Designing a minibinder against an HPt domain

The target is an HPt domain-containing protein from Chromatiaceae, or possibly one domain of it. Its binding site is mostly helical, with a hydrophobic patch bordered by largely acidic side chains.

Target sequence: MEETHPVIDDRTLAEIRDLMAEDFGDFIERFLVDAADLLDGADRALADGDARGVELSAHTLKSSAASVGARALSEAACDLEASGRSRELSGAGPLLAQTRAELERAGHAFAVQIERKPST

The starting design is a 64-residue minibinder that meets this site with two helices: SKEEQIKELEEGLEEYIKKAREKIKKLVNKGPDPVTRNELTNFIKSAMLGIRFIKRQIERLKKQ

Computed backbone of the complex, before any changes:
Amino acid sequence: MEETHPVIDDRTLAEIRDLMAEDFGDFIERFLVDAADLLDGADRALADGDARGVELSAHTLKSSAASVGARALSEAACDLEASGRSRELSGAGPLLAQTRAELERAGHAFAVQIERKPST
Amino acid sequence: SKEEQIKELEEGLEEYIKKAREKIKKLVNKGPDPVTRNELTNFIKSAMLGIRFIKRQIERLKKQ
């Protein structure tokens, strides 16, 4: 049986929503901006052949995505990190593109969660 | 009494959450550098474990 990673870990996100309360939307928006900046950095590092830069940007994204429940994004960043760590950058372009796609999916999923009323 | 112990824990939980929220906001505003982001990530994980622990204690008392 294959397990897929959900876009959002619902339990983690619910806990962040309870923790942040009315600041939840601003906190998530800041995460999404920071995540995009990290991927822009990884893209520049890849263009420069800088495997260490790819690894470091992806590592940071992996950790921050996990902390807010962006599980699929975190796993995509993990694969990108491994590419940089191994210095096998020939596959890093597709992995970076996949990670950007997961960021877009996480952003969409978060937007739905921000618009939802808490259940009673 | 048991009711007083539960009330104390619930008030403590609310204070814990408020302080954790304040620290998270402070870390977010401090900047996106790798050291600060790592501190933020670790603190969020620790805060969530603490909240779960306090809620578990409240549940245990309610079941006595």
């Amino acid at each position: 049986m294959e397990e897929t990673h959900p876009v959002i870990d619902d339990r983690t996100l619910a806990e962040i929503r309870d923790l942040m309360a009315e600041d939840f939307g601003d906190f998530i928006e800041r995460f999404l901006v920071d995540a995009a900046d990290l991927l822009d950095g990884a893209d520049r590092a890849l263009a420069d052949g800088d495997a260490r830069g790819v690894e470091l940007s992806a590592h940071t994204l992996k950790s921050s995505a996990a902390s807010v429940g962006a599980r699929a994004l975190s796993e995509a960043a993990c694969d990108l990190e491994a590419s940089g760590r191994s210095r096998e950058l020939s596959g890093a372009g597709p992995l970076l593109a996949q990670t950007r796609a997961e960021l877009e999916r996480a952003g969409h999923a978060f937007a739905v969660q921000i618009e939802r009323k808490p259940s009673t | 009494s048991k009711e007083e112990q539960i009330k104390e824990l619930e008030e403590g939980l609310e204070e814990y959450i408020k302080k954790a929220r304040e620290k998270i906001k402070k870390l977010v505003n401090k900047g996106p550098d790798p050291v600060t982001r790592n501190e933020l990530t670790n603190f969020i994980k620790s805060a969530m474990l603490g909240i779960r622990f306090i809620k578990r204690q409240i549940e245990r008392l309610k079941k006595q």

All structures and binding changes here are computed predictions, not experimental observations. Each trial applies several replacements together to the running best, so no outcome can be assigned to one alone.

Trial 1 makes R21F, K25L, I44Y and M48R. Binder Arg21 hydrogen-bonds to the backbone of target Leu19, while binder Lys25, Ile44 and Met48 meet target Asp23, Phe27 and the Glu15–Ile16 pair, respectively. Predicted engagement falls sharply, and no reliable pose emerges. Losing polar anchors while putting a charge against target Ile16 may be responsible.

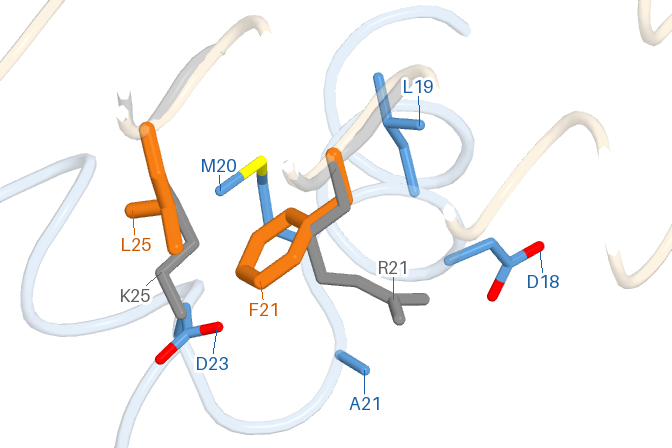
R21F and K25L overlaid on the earlier pose, with old side chains gray, new ones orange, and target residues, including Leu19, Met20 and Asp23, blue. The close-ups each come from a single predicted structure, whose polar contacts are dashed; the text goes by what most predictions agree on, which may be fewer bonds.

Trial 2 makes I24M, V28R, M48Q and R52Q. Binder Ile24 and Val28 share target Phe27, binder Met48 lies against target Ile16, and binder Arg52 forms a salt bridge with target Glu15. These replacements yield a far looser predicted binder, whose placement is uncertain. Polar side chains probably cover the hydrophobic patch poorly, and glutamine cannot preserve a salt bridge.

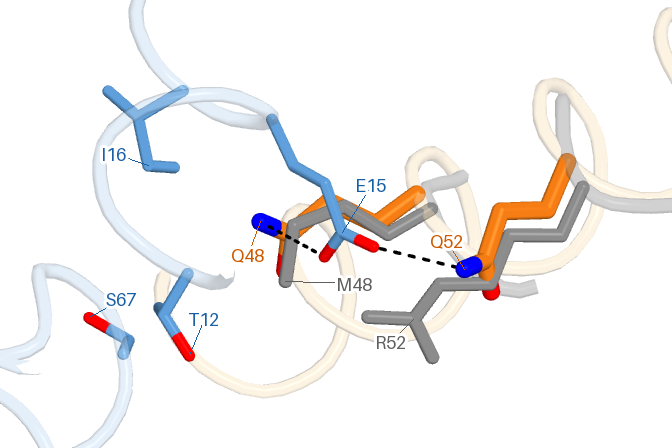
M48Q and R52Q near target Thr12, Glu15 and Ile16.

Trial 3 makes A20N, P32G, T36V and M48L. Binder Ala20 and the loop's Pro32 only graze the target, Thr36 has no lasting contact, and Met48 rests on target Glu15 and Ile16. The computed verdict is improved binding, and this becomes the running best. Binder Leu48 keeps methionine's partners, while the other replacements stay peripheral. Less flexible leucine may cost less to hold in place, or glycine may relax the loop.

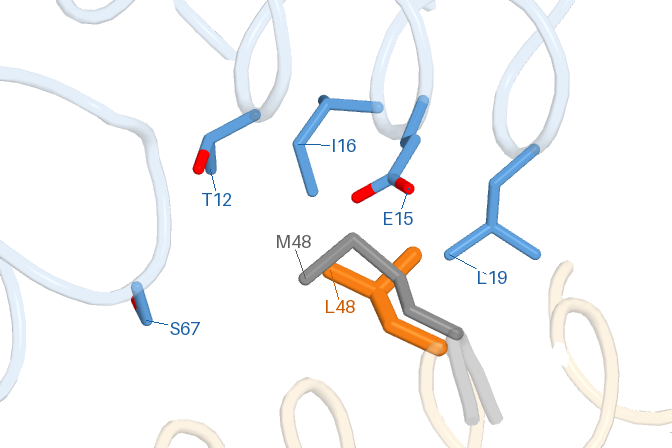
M48L near target Glu15, Ile16 and Leu19.

Trial 4 makes K25M, P34A, R37A and L48F. Binder Lys25 and Arg37 form salt bridges with target Asp23 and Asp34. Binder Pro34 has no regular partner, and Leu48 covers target Glu15 and Ile16. Modelled engagement is greatly reduced. Binder Met25 now reaches target Met20 and Phe27, and binder Phe48 adds target Leu19, but both salt bridges vanish. Extra hydrophobic contact apparently does not repay that loss.

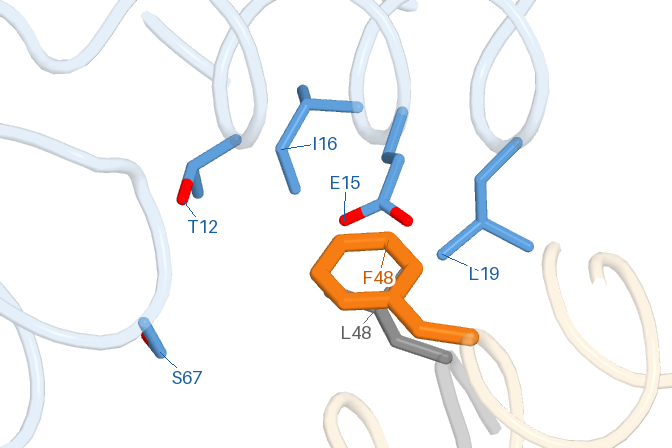
L48F near target Glu15, Ile16 and Leu19.

Trial 5 makes T41I, L48K and R52K on the second helix. Binder Thr41 sits against target Ser63 and Ser64, while binder Leu48 and Arg52 share target Glu15. The result is expected to bind far more loosely and has no dependable pose. Isoleucine may crowd the serines, and lysine at 48 may suit the target's acidic Glu15 but not its nonpolar Ile16.

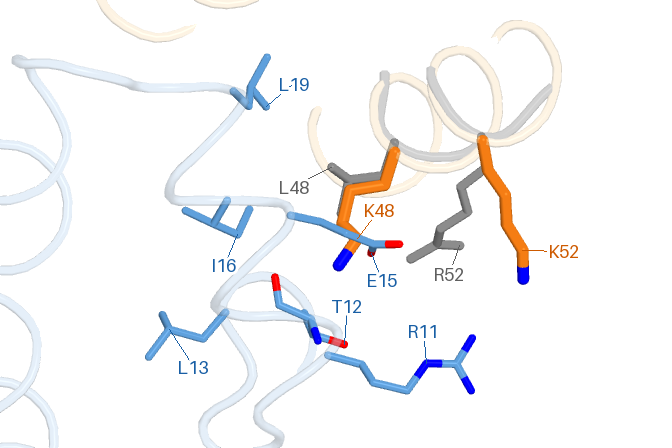
L48K and R52K overlaid on the earlier pose near target Arg11, Glu15 and Ile16.

Trial 6 makes A47L, L48Y and K55L. Binder Ala47 brushes target Leu19, binder Leu48 contacts target Glu15 and Ile16, and binder Lys55 pairs with target Asp18. The predicted verdict is much weaker binding. No clear arrangement is found, but adjacent larger side chains could crowd the target helix, and leucine gives up the charge pair.

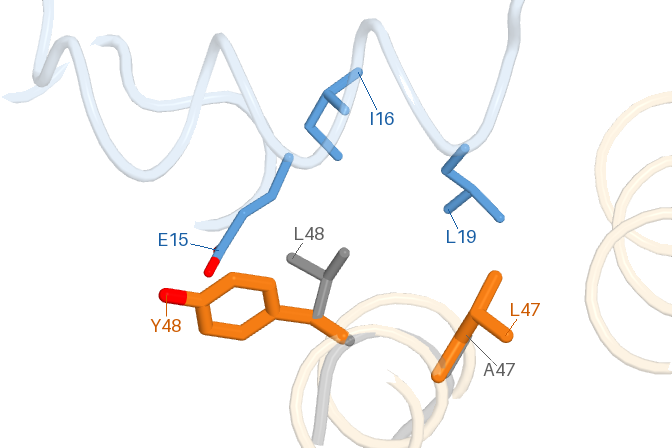
L48Y and A47L overlaid on the earlier pose near target Glu15, Ile16 and Leu19.

Trial 7 makes R21Y, I24V, R37M and R52F. The three binder arginines hold, in order, the target's Leu19–Met20 backbone, Asp34 and Glu15, while binder Ile24 nestles among target Leu19, Met20 and Phe27. Computed engagement drops steeply, leaving the complex unresolved. Removing so much positive charge probably weakens attraction to this acidic site.

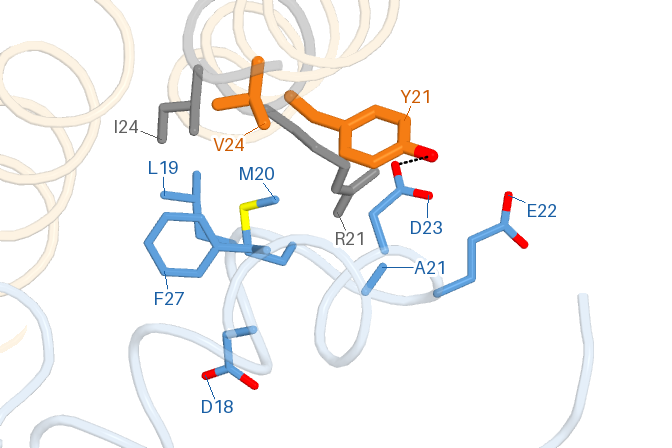
R21Y and I24V near target Leu19, Met20 and Phe27.

Trial 8 makes R21A, K25L and N29D on the first helix. Binder Arg21 bonds to the target backbone, binder Lys25 pairs with target Asp23, and binder Asn29 lacks a consistent contact. This yields a much looser modelled binder with no trustworthy placement. Exchanging positive charges for a negative one plausibly makes this helix a poor match for the target's carboxylates.

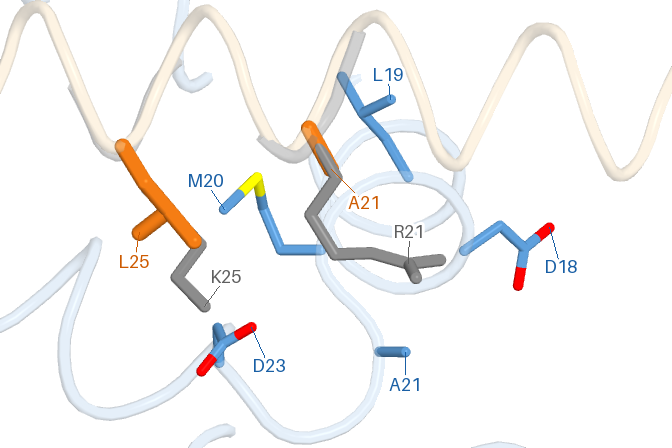
R21A and K25L overlaid on the earlier pose near target Leu19, Met20 and Asp23.

Trial 9 makes I24Y, L48A and K55L. Binder Ile24 and Leu48 cover the hydrophobic patch, and Lys55 bridges to target Asp18. The verdict is a large predicted loss of binding, without a settled pose. Tyrosine may be too bulky between target Leu19, Met20 and Phe27, and alanine too short to cover target Ile16.

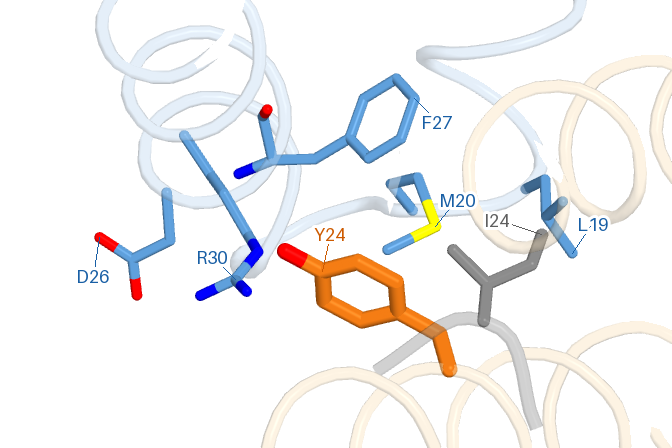
I24Y near target Leu19, Met20 and Phe27.

Trial 10 makes R21V, G31D and T41N. Binder Arg21 lies along target Met20, the binder loop's Gly31 skims target Arg30, and binder Thr41 meets target Ser63 and Ser64. Predicted engagement is far lower, and the new contacts cannot be assigned. Valine's side chain cannot donate arginine's hydrogen bonds to the target backbone, which may contribute.

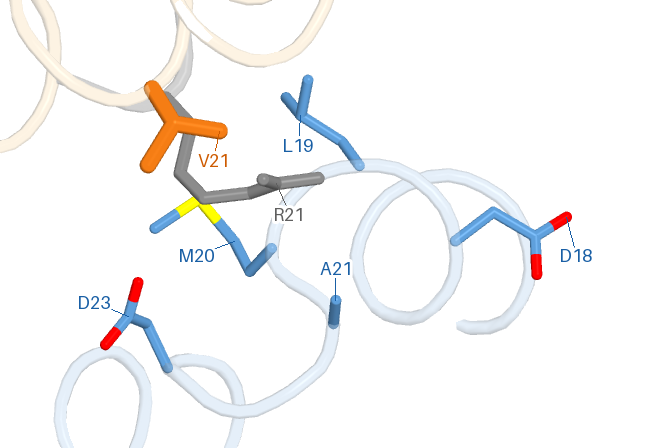
R21V near target Asp18, Leu19 and Met20.

Trial 11 makes V28I, I44T and L49A. Binder Val28 touches target Phe27 and Arg30, binder Ile44 touches target Phe27 and Ser67, and binder Leu49 has no stable partner. Together these yield a tighter predicted binder, the new running best. Binder Ile28 and Thr44 both retain target Phe27. Binder Arg21 gains a hydrogen bond to the backbone of target Asp18, and binder Lys45 now bonds to target Ser63 and leans on Ser67. Redistributing bulk around the aromatic ring may let the helices seat better.

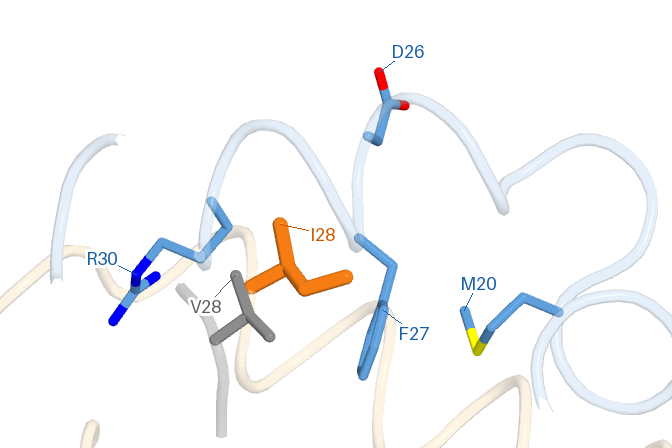
V28I near target Met20, Phe27 and Arg30.

Trial 12 makes Y16F, E22D and F43T. None of binder Tyr16, Glu22 and Phe43 consistently touches the target. The modelled verdict is improved binding, so all three replacements join the running best. They also stay off the interface, although binder Ala47 now settles against target Leu19. A shift in helix packing is possible, but the contacts do not really explain the gain.

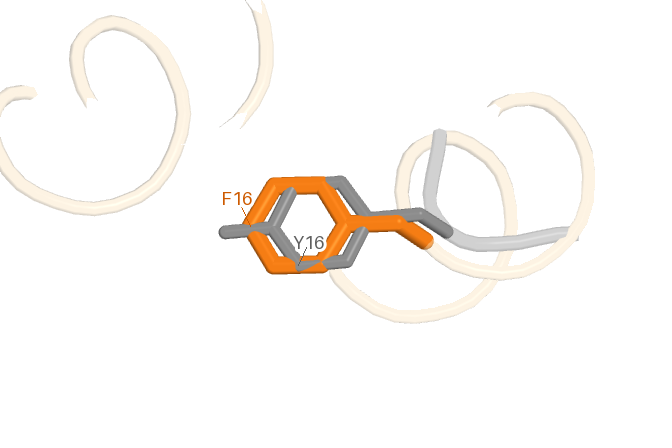
Y16F, with no target residue close enough to draw.

Trial 13 makes I28R, L48Q and I51K. Binder Ile28, Leu48 and Ile51 press on target Phe27, Ile16 and Leu19, respectively. Expected engagement is greatly reduced, and no convincing complex forms. Burying charged or polar groups against these nonpolar side chains probably costs more than added positive charge returns.

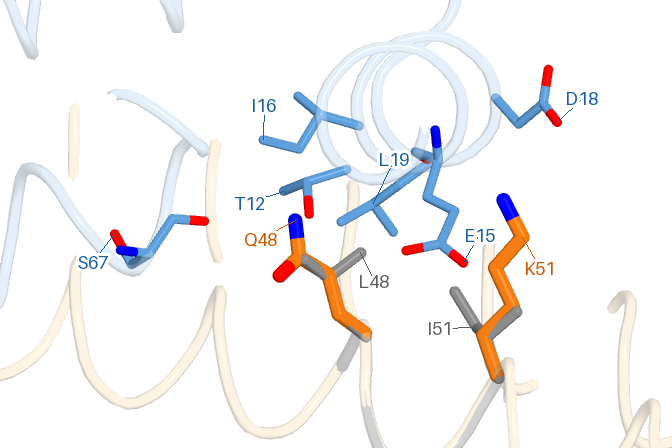
L48Q and I51K overlaid on the earlier pose near target Glu15, Ile16 and Leu19.

Trial 14 makes R21E, L40F and K45E. Binder Arg21 and Lys45 donate hydrogen bonds to the target's Asp18–Leu19 backbone and Ser63, while binder Leu40 just reaches target Phe27 and Arg30. The result is a looser predicted binder. Binder Phe40 contacts that pair more fully, but the hydrogen bonds disappear, and binder Glu21 sits near target Glu22 and Asp23. Repulsion and lost bonds likely outweigh the added packing.

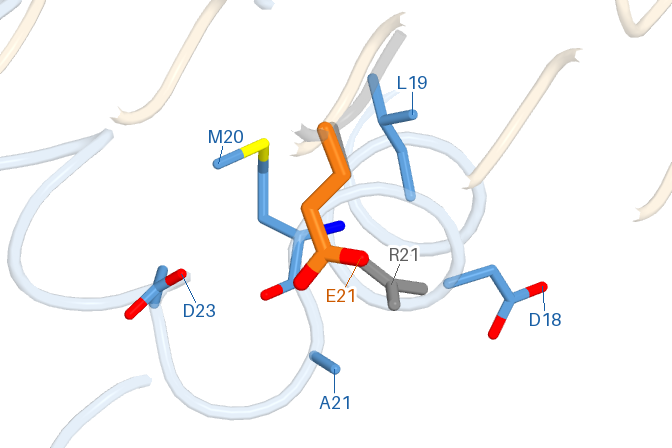
R21E near target Asp18, Met20 and Asp23.

Trial 15 makes R21E, G31A and R52N. Binder Arg21 grips the target backbone, binder Gly31 grazes target Arg30, and binder Arg52 pairs with target Glu15 despite the target's nearby Arg11. The computed verdict is greatly reduced binding, with no credible pose. Losing the salt bridge may compound the charge reversal at binder position 21.

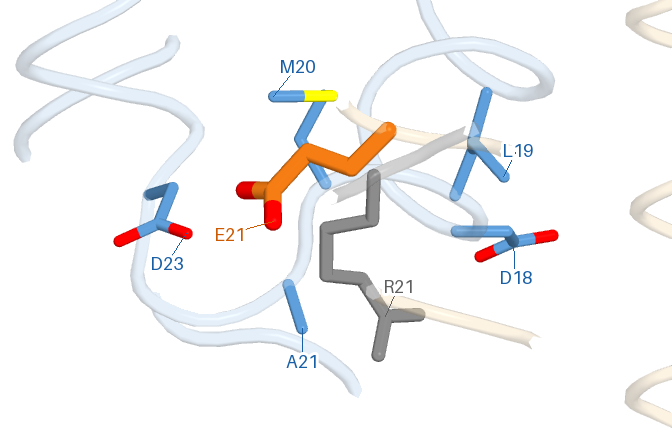
R21E beside target Leu19, Met20 and Asp23.

Trial 16 makes I17A, L40F and A47L. Binder Ile17 and Ala47 both contact target Leu19, and binder Leu40 lightly touches target Phe27 and Arg30. Predicted engagement falls far below that of the running best. Binder Phe40 and Leu47 pack against the target, but Ala17 scarcely reaches it. Binder Arg37 loses its salt bridges to target Asp34 and Asp37, and binder Arg21 its bond to target Asp18. The altered bulk may tilt the binder off these anchors.

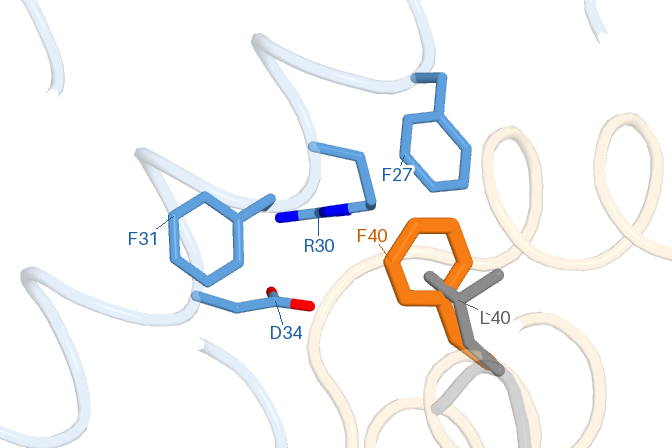
L40F near target Phe27, Arg30 and Asp34.

The best design overall comes from trial 12 and is predicted to bind far better than the start. It carries Y16F, A20N, E22D, V28I, P32G, T36V, F43T, I44T, M48L and L49A.

Final sequence: SKEEQIKELEEGLEEFIKKNRDKIKKLINKGGDPVVRNELTNTTKSALAGIRFIKRQIERLKKQ

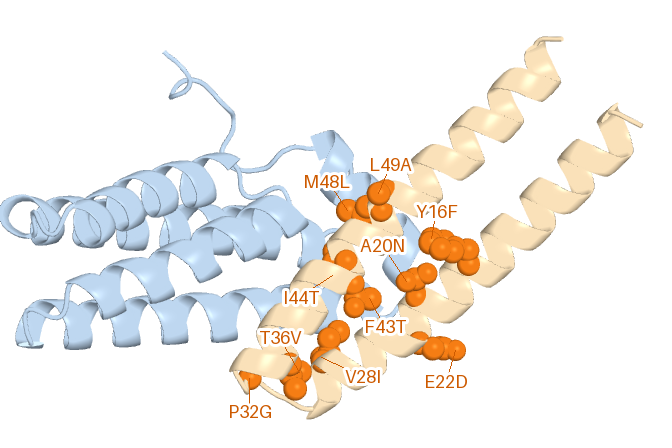
The final complex, with the target pale blue, the binder pale orange, and side chains that differ from the start as orange spheres.

For this target, the predictions favor a center of medium-sized aliphatic side chains. Binder Ile17, Ile24, Ile28, Leu48 and Ile51 cover target Ile16, Leu19, Met20 and Phe27, with the binder's smaller Thr41, Thr44 and Ala47 alongside. Around that center they favor long, positive side chains: binder Arg21 for the target's Asp18–Leu19 backbone, binder Lys25 for target Asp23, binder Arg37 for target Asp34 and Asp37, binder Lys45 for target Ser63, and binder Arg52 for target Glu15.

Although every comparison involves combined replacements, the predictions argue against trading those positive residues for hydrophobic or acidic ones, introducing charge into the center, or crowding it with aromatics at binder positions 24 and 48 or leucine at 47.